# Editing a nanobody against a Sutterella LuxR-family regulator

The target is a LuxR C-terminal-related transcriptional regulator from Sutterella.

Target sequence: MRTEKLLAAIERALTIAQSLTSGEPEQTLDSTPASEDSSADEAARQAALTEAARTAFLSLSDRERQAALLAVSGLTNRQIAERLEIAVRTVEFHRAGSMRKLGCHSAAELKAKLSLVPEAREAFE

Starting nanobody, numbered sequentially along the chain: QVQLVETGGGLVQAGGSLRLSCAASGSTSSLYRMGWFRQAPGKEREFVATINPIVGKTYYADSVKGRFTISRDNGKNMVYLQMHSLKPEDTAIYYCAAKAFGYDGPPGEYDYWGQGTQVTVSS

A model of the two together, with the target as the first chain:
């Protein structure tokens, strides 16, 4: 009974996370009916968004994480290549992998996604 | 698993200099922050300096700013604390600490700690 309400809250939270990372409008948030347990549902939704983002971030290889974090810190691919002591083409490969695994299509989306993950935010700030 | 080992502690006169080293071994590619803490007898452990080994940003406690420099080896597994203008109040056990992605402990807390190295500054 309460498990189904929790699962529904998690499912709505995942939809919101997908909207944030895909650039789609957040119209689904405005259509969500108010519930009598709305602060608990919002807390569960935010925790699910954070956990999903963290899981995706931890699925990256070490090089994918390093390249993504340096990119959101403002380094160009050449600067990242120099920092990591690898070829620029290899940086491009790792950045593409990170974008694909995180479901990001722009640098702004990447930074927004990584900002949801406390460890990632701490690493690039 | 990551292991941290501090070296370079010792006795030095006030006004002197000392360089601490922290060697990290094991799964070091997951580390995203390393730092130095210190604990004087009868006091709580306090933050000294931290470095982000990925982006290279550094932060210092006000009490050491301008006197201490944290740095990292280009080889990536060594972190140093260069200490200048040492004062008797710098006397403490100095600990190296690190944060890692994917550690099962609370996020944001330091996950690994060395056993410490003693620094004693005589007047």
């Amino acid at each position: 009974m309460r498990t189904e309400k929790l699962l529904a809250a998690i499912e709505r939270a995942l939809t919101i996370a997908q909207s944030l990372t895909s650039g789609e409008p957040e119209q689904t948030l405005d259509s969500t009916p108010a519930s009598e347990d709305s602060s608990a549902d919002e807390a569960a939704r935010q925790a699910a968004l954070t956990e999903a983002a963290r899981t995706a971030f931890l699925s990256l290889s070490d090089r994918e994480r390093q390249a993504a974090l340096l990119a959101v810190s403002g380094l160009t691919n050449r600067q990242i290549a120099e920092r990591l002591e690898i070829a620029v083409r290899t940086v491009e490969f790792h950045r593409a992998g990170s974008m694909r695994k995180l479901g990001c299509h722009s640098a702004a989306e990447l930074k927004a996604k990584l900002s949801l993950v406390p460890e990632a935010r701490e690493a690039f700030e | 698993q990551v292991q941290l080992v501090e070296t370079g502690g010792g006795l030095v006169q006030a006004g002197g200099s000392l360089r601490l080293s922290c060697a990290a071994s094991g799964s070091t590619s997951s580390l995203y922050r390393m730092g130095w803490f210190r604990q004087a007898p009868g006091k709580e452990r306090e933050f000294v300096a931290t470095i982000n080994p990925i982006v290279g940003k550094t932060y210092y406690a006000d009490s050491v700013k301008g006197r201490f420099t944290i740095s990292r080896d280009n080889g990536k597994n060594m972190v140093y604390l260069q200490m200048h203008s040492l004062k008797p109040e710098d006397t403490a056990i100095y600990y190296c600490a690190a944060k890692a992605f994917g550690y099962d402990g609370p996020p944001g807390e330091y996950d690994y700690w060395g056993q410490g190295t003693q620094v004693t500054v005589s007047s």

All structures and binding changes here are computed from modelled interfaces, not measured.

## Mutant 1: F101R

F101R brings a large predicted loss. In the starting nanobody, F101 of CDR3 rests against the target's F57, R65, L69, E119 and A123. With arginine there, the model finds no convincing way to dock the binder. A likely reason is that a charged group suits this partly hydrophobic pocket poorly, especially beside the target's R65. The starting sequence remains the working design, the best so far and the base for further edits.

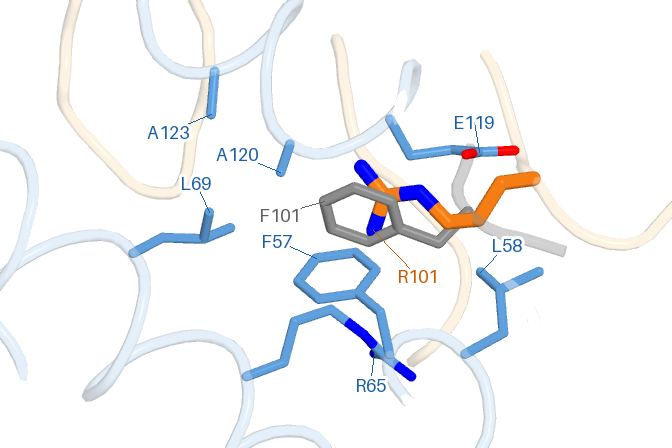
F101R near target F57, R65, L69 and E119, with the old side chain gray, the new one orange and target residues blue. Only one of the repeated predictions is pictured each time, with dashes for its possible hydrogen bonds; the description keeps to bonds found in a majority of the models.

## Mutant 2: D104N

D104N leaves predicted binding essentially unchanged. Neither residue at this CDR3 position keeps in touch with the target, so removing the charge seems to matter little. Small additions elsewhere, such as binder V55 meeting target F124, bring no advantage, and the edit is dropped.

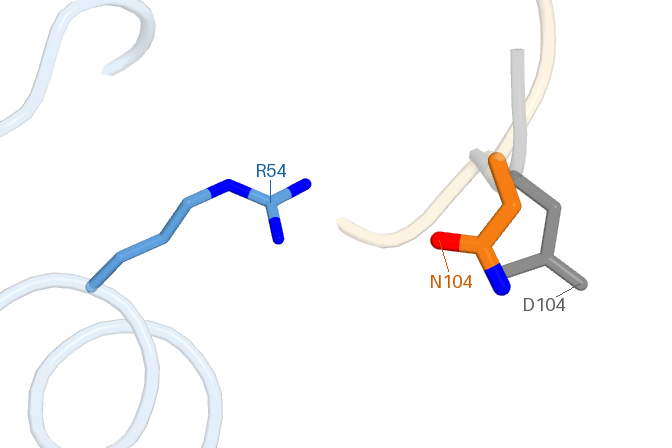
D104N with target R54.

## Mutant 3: P53Q + I54Y + V55W

P53Q + I54Y + V55W comes out behind in the prediction. In CDR2, position 53 stays off the target, while Y54 trades target L70 for Q66 and A123. W55 reaches beyond valine's partner, target S73, to L70 and F124, and hydrogen-bonds to the target backbone. However, binder R33 loses its salt bridge to target E122. The bulky rings may disturb neighboring contacts, or losing proline may loosen the loop; the edits cannot be separated.

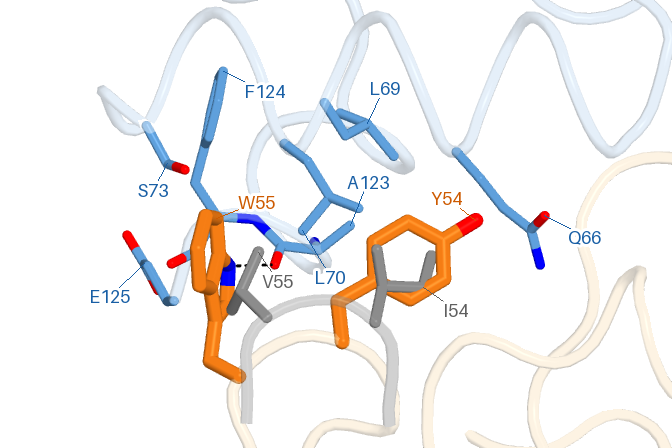
V55W and I54Y among target Q66, L69, L70, S73, A123 and F124.

## Mutant 4: S29H + I54F + V55I

For S29H + I54F + V55I, the prediction is a tie. H29 in CDR1 still lies against target D62 but lacks serine's hydrogen bond. F54 sits much as tyrosine did, keeping its backbone hydrogen bond to target R83, while I55 only grazes the surface. The contacts are rearranged without net benefit, and the working design stands.

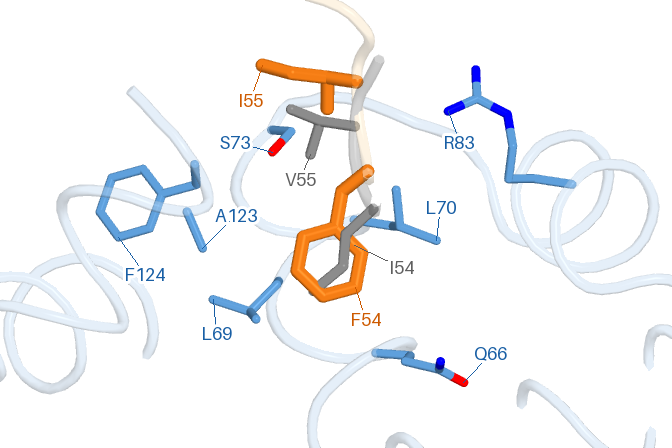
I54F and V55I beside target Q66, L69, L70, S73 and R83.

## Mutant 5: R33F

A predicted loss follows from R33F. The binder's R33, in CDR1, forms a salt bridge with target E122 and a hydrogen bond to its backbone. A phenyl ring can do neither, which probably explains why this mutant has no reliable pose.

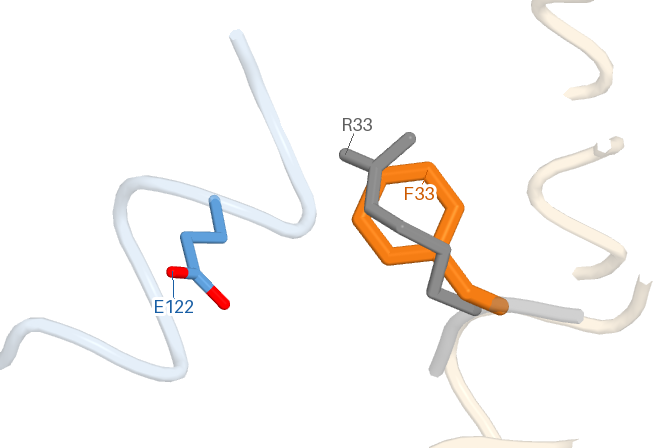
R33F next to target E122.

## Mutant 6: I54F + V55Y + F101D

I54F + V55Y + F101D comes out far behind in the prediction, with no trustworthy docking. F54 was tolerated in mutant 4, so suspicion falls on the other edits. Y55 adds bulk near target S73, and D101 replaces a well-packed ring with a small acid near target E119. Either could contribute.

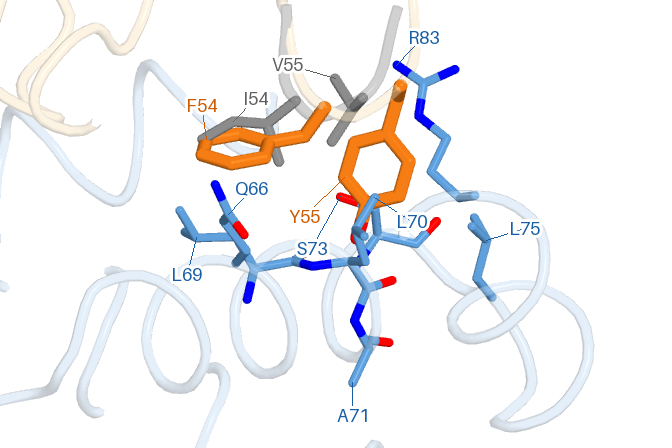
V55Y and I54F laid onto the earlier design's pose, near target L69, L70, S73 and R83.

## Mutant 7: F101W + G102P

F101W + G102P makes no appreciable difference to predicted binding. W101 keeps most of phenylalanine's partners, exchanging target A123 for L58. P102 settles on L58, which glycine only brushed, but binder S29 no longer packs against target D62. The pocket appears to accept a larger ring in this setting, though neither edit is kept.

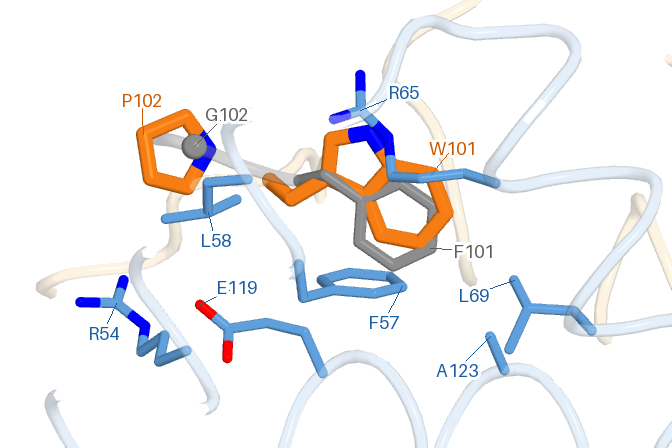
F101W and G102P with target F57, L58, R65, L69 and E119.

## Mutant 8: V55I + G56E + P107L

V55I + G56E + P107L comes out ahead in the prediction and becomes the working design. The binder shifts, and I55 lies against target E122 and A123 instead of S73. E56 forms a salt bridge with target R83, which glycine hardly reached. In CDR3, L107 finds hydrophobic contact with target L14, where proline had no lasting partner.

Target E122 loses its salt bridge with binder R33 and gains a hydrogen bond from binder N52. Added charge pairing and packing plausibly outweigh what is lost, but no single edit can claim the credit.

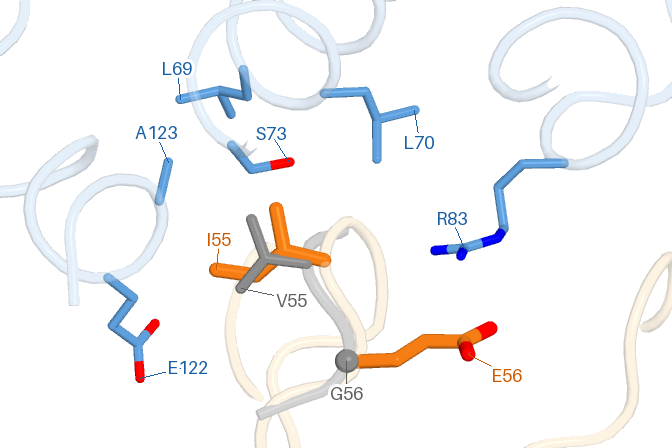
V55I and G56E near target S73, R83, E122 and A123, with the old binder laid onto the new pose.

## Mutant 9: K99R

K99R yields a predicted gain and is carried forward. Binder K99 originally paired with target E122, but in the shifted pose neither lysine nor arginine holds a target contact. Nearby, binder F101 picks up packing against target L69. Arginine may help shape CDR3, although its own contacts do not explain the result.

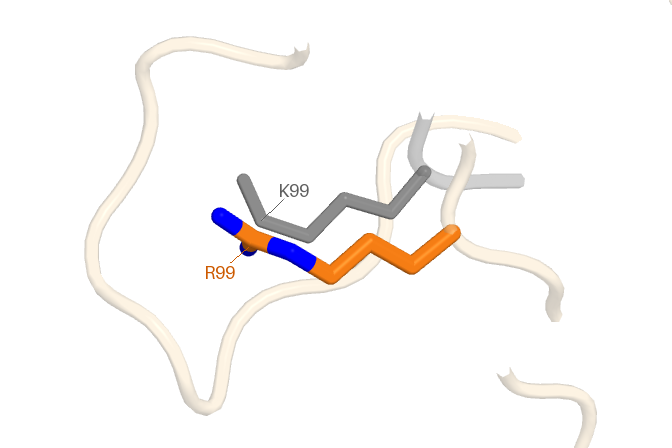
K99R, with no target residue close enough to be drawn.

## Mutant 10: G102S + Y103R

With G102S + Y103R, the binder falls behind in the prediction. S102 only skims the target, as glycine did. R103 makes a salt bridge to target E51, hydrogen-bonds to T55 and packs against L58, whereas tyrosine had no stable partner. These attractive contacts do not explain the loss. The loop may need glycine's flexibility, or burying arginine may cost more than it returns.

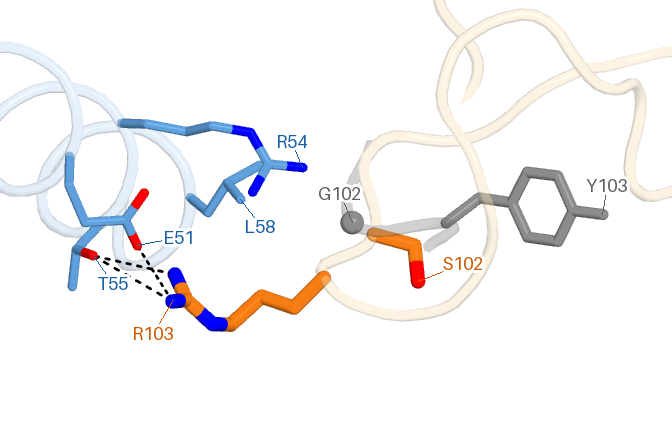
Y103R and G102S near target E51, R54, T55 and L58, with the old binder laid onto the new pose.

## Mutant 11: S29I + F101W

S29I + F101W produces a large predicted loss and no dependable pose. Isoleucine removes serine's hydrogen bond and places a greasy side chain by target D62. Tryptophan was tolerated in mutant 7, but with P102 beside it and before the binder shifted, so it may fit less well now. Neither edit can be blamed alone.

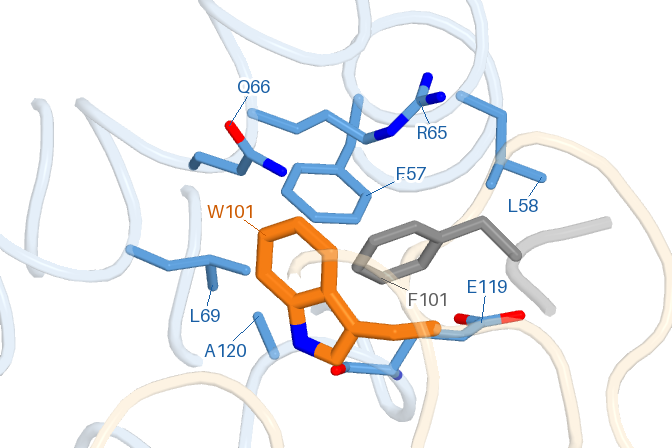
F101W laid onto the earlier design's pose, among target F57, L58, R65, L69 and E119.

## Mutant 12: S29D + I55L

S29D + I55L is a predicted gain, and both edits join the working design. D29 gives up serine's hydrogen bond to target D62 but stays against it, and its backbone now bonds to target Q66. Placing two acids together is not an obvious benefit, so local backbone geometry may matter more than charge.

L55 keeps isoleucine's contacts with target L69, E122 and A123 and adds L70, suggesting that its branching suits this hydrophobic patch. Binder I54 lets go of L69, while binder Y59 gains a hydrogen bond to E122.

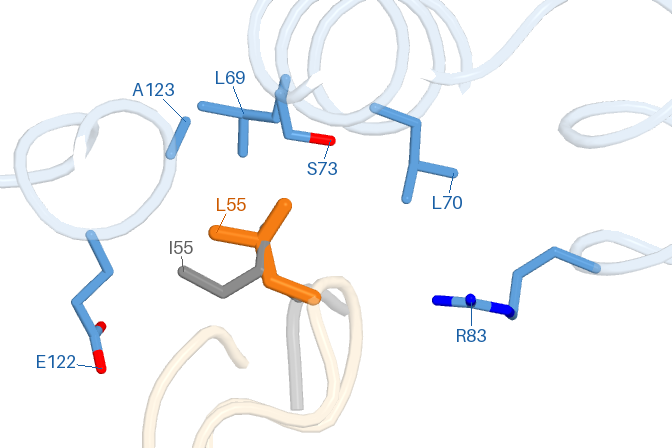
I55L among target L69, L70, E122 and A123.

## Mutant 13: F101Y

F101Y comes out behind in the prediction. Tyrosine retains target F57, R65 and E119 but loses L69, and the pose moves. Only a hydroxyl has been added, which suggests that the pocket has no comfortable place for a polar tip.

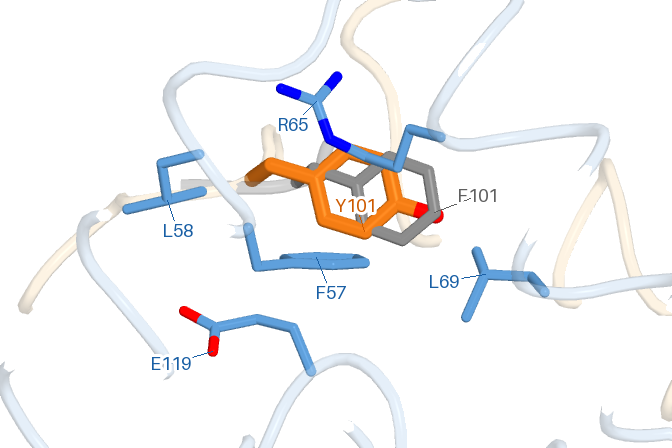
F101Y with target F57, L58, R65, L69 and E119.

## Mutant 14: P106T

P106T causes a large predicted loss, although neither residue maintains contact with the target. The binder moves: its N52 loses target E122, and its Y32 leaves target E119 for E122 and A123. Proline restricts the backbone, so it probably holds CDR3 in a shape that supports the wider interface.

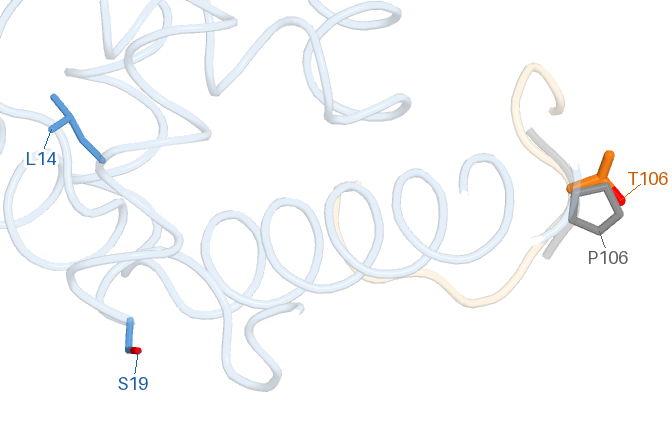
P106T with target L14 and S19.

## Mutant 15: D29S + Y103R + G108E

The prediction puts D29S + Y103R + G108E far behind. S29 recovers its hydrogen bond to target D62 but loses the one to Q66. R103 bonds through its backbone to target R54, and E108 moves just within reach of the like-charged target E4. The pose shifts, and binder F101 again loses target L69. Both mutants containing Y103R lose ground, though neither tests it alone.

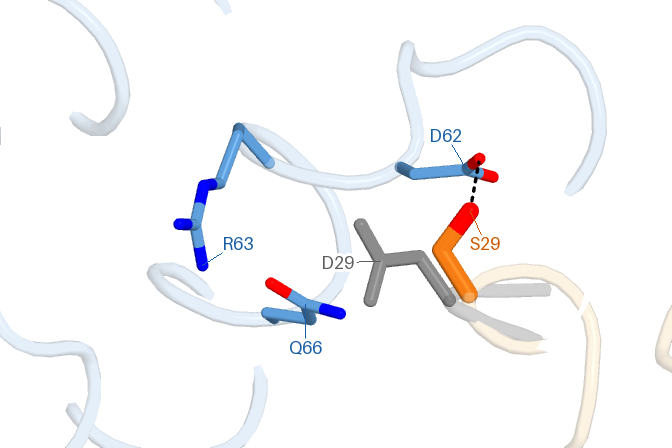
D29S beside target D62, R63 and Q66.

## The best design

Mutant 12 is the best overall, carrying S29D + V55L + G56E + K99R + P107L relative to the start. It comes out far ahead of that start in the prediction, with a confidently modelled interface.

Final sequence: QVQLVETGGGLVQAGGSLRLSCAASGSTDSLYRMGWFRQAPGKEREFVATINPILEKTYYADSVKGRFTISRDNGKNMVYLQMHSLKPEDTAIYYCAARAFGYDGPLGEYDYWGQGTQVTVSS

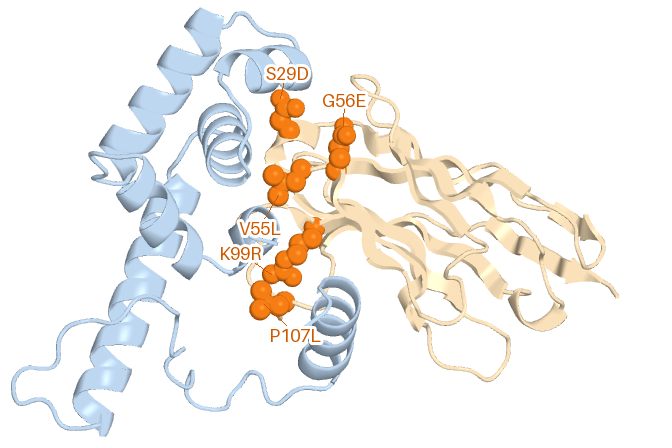
The whole final complex, with the target pale blue, the binder pale orange and side chains that differ from the start as orange spheres.

## What this target wants

The predictions favor phenylalanine at binder position 101, against target F57, R65, L69 and E119. In CDR2, they favor medium aliphatic side chains, I54 and L55, covering target L69 and L70, with E56 beside target R83.

Polar partners suit the target's acidic tail: binder N52 and Y59 hydrogen-bond to E122, and K57 and Y59 to E125. Around the edges, binder D29 meets target D62 and Q66, Y32 meets E119, and L107 ends up against P118. Framework residues F47 and K65 rest on target E11 and E4.

The predictions also favor binder R99 and P106, although neither contacts the target steadily. They argue against charge or a hydroxyl at binder position 101, phenylalanine at 33 in the starting pose and, less certainly, large rings at 55 or arginine at 103. Throughout, extra contacts alone are a poor guide to a predicted gain.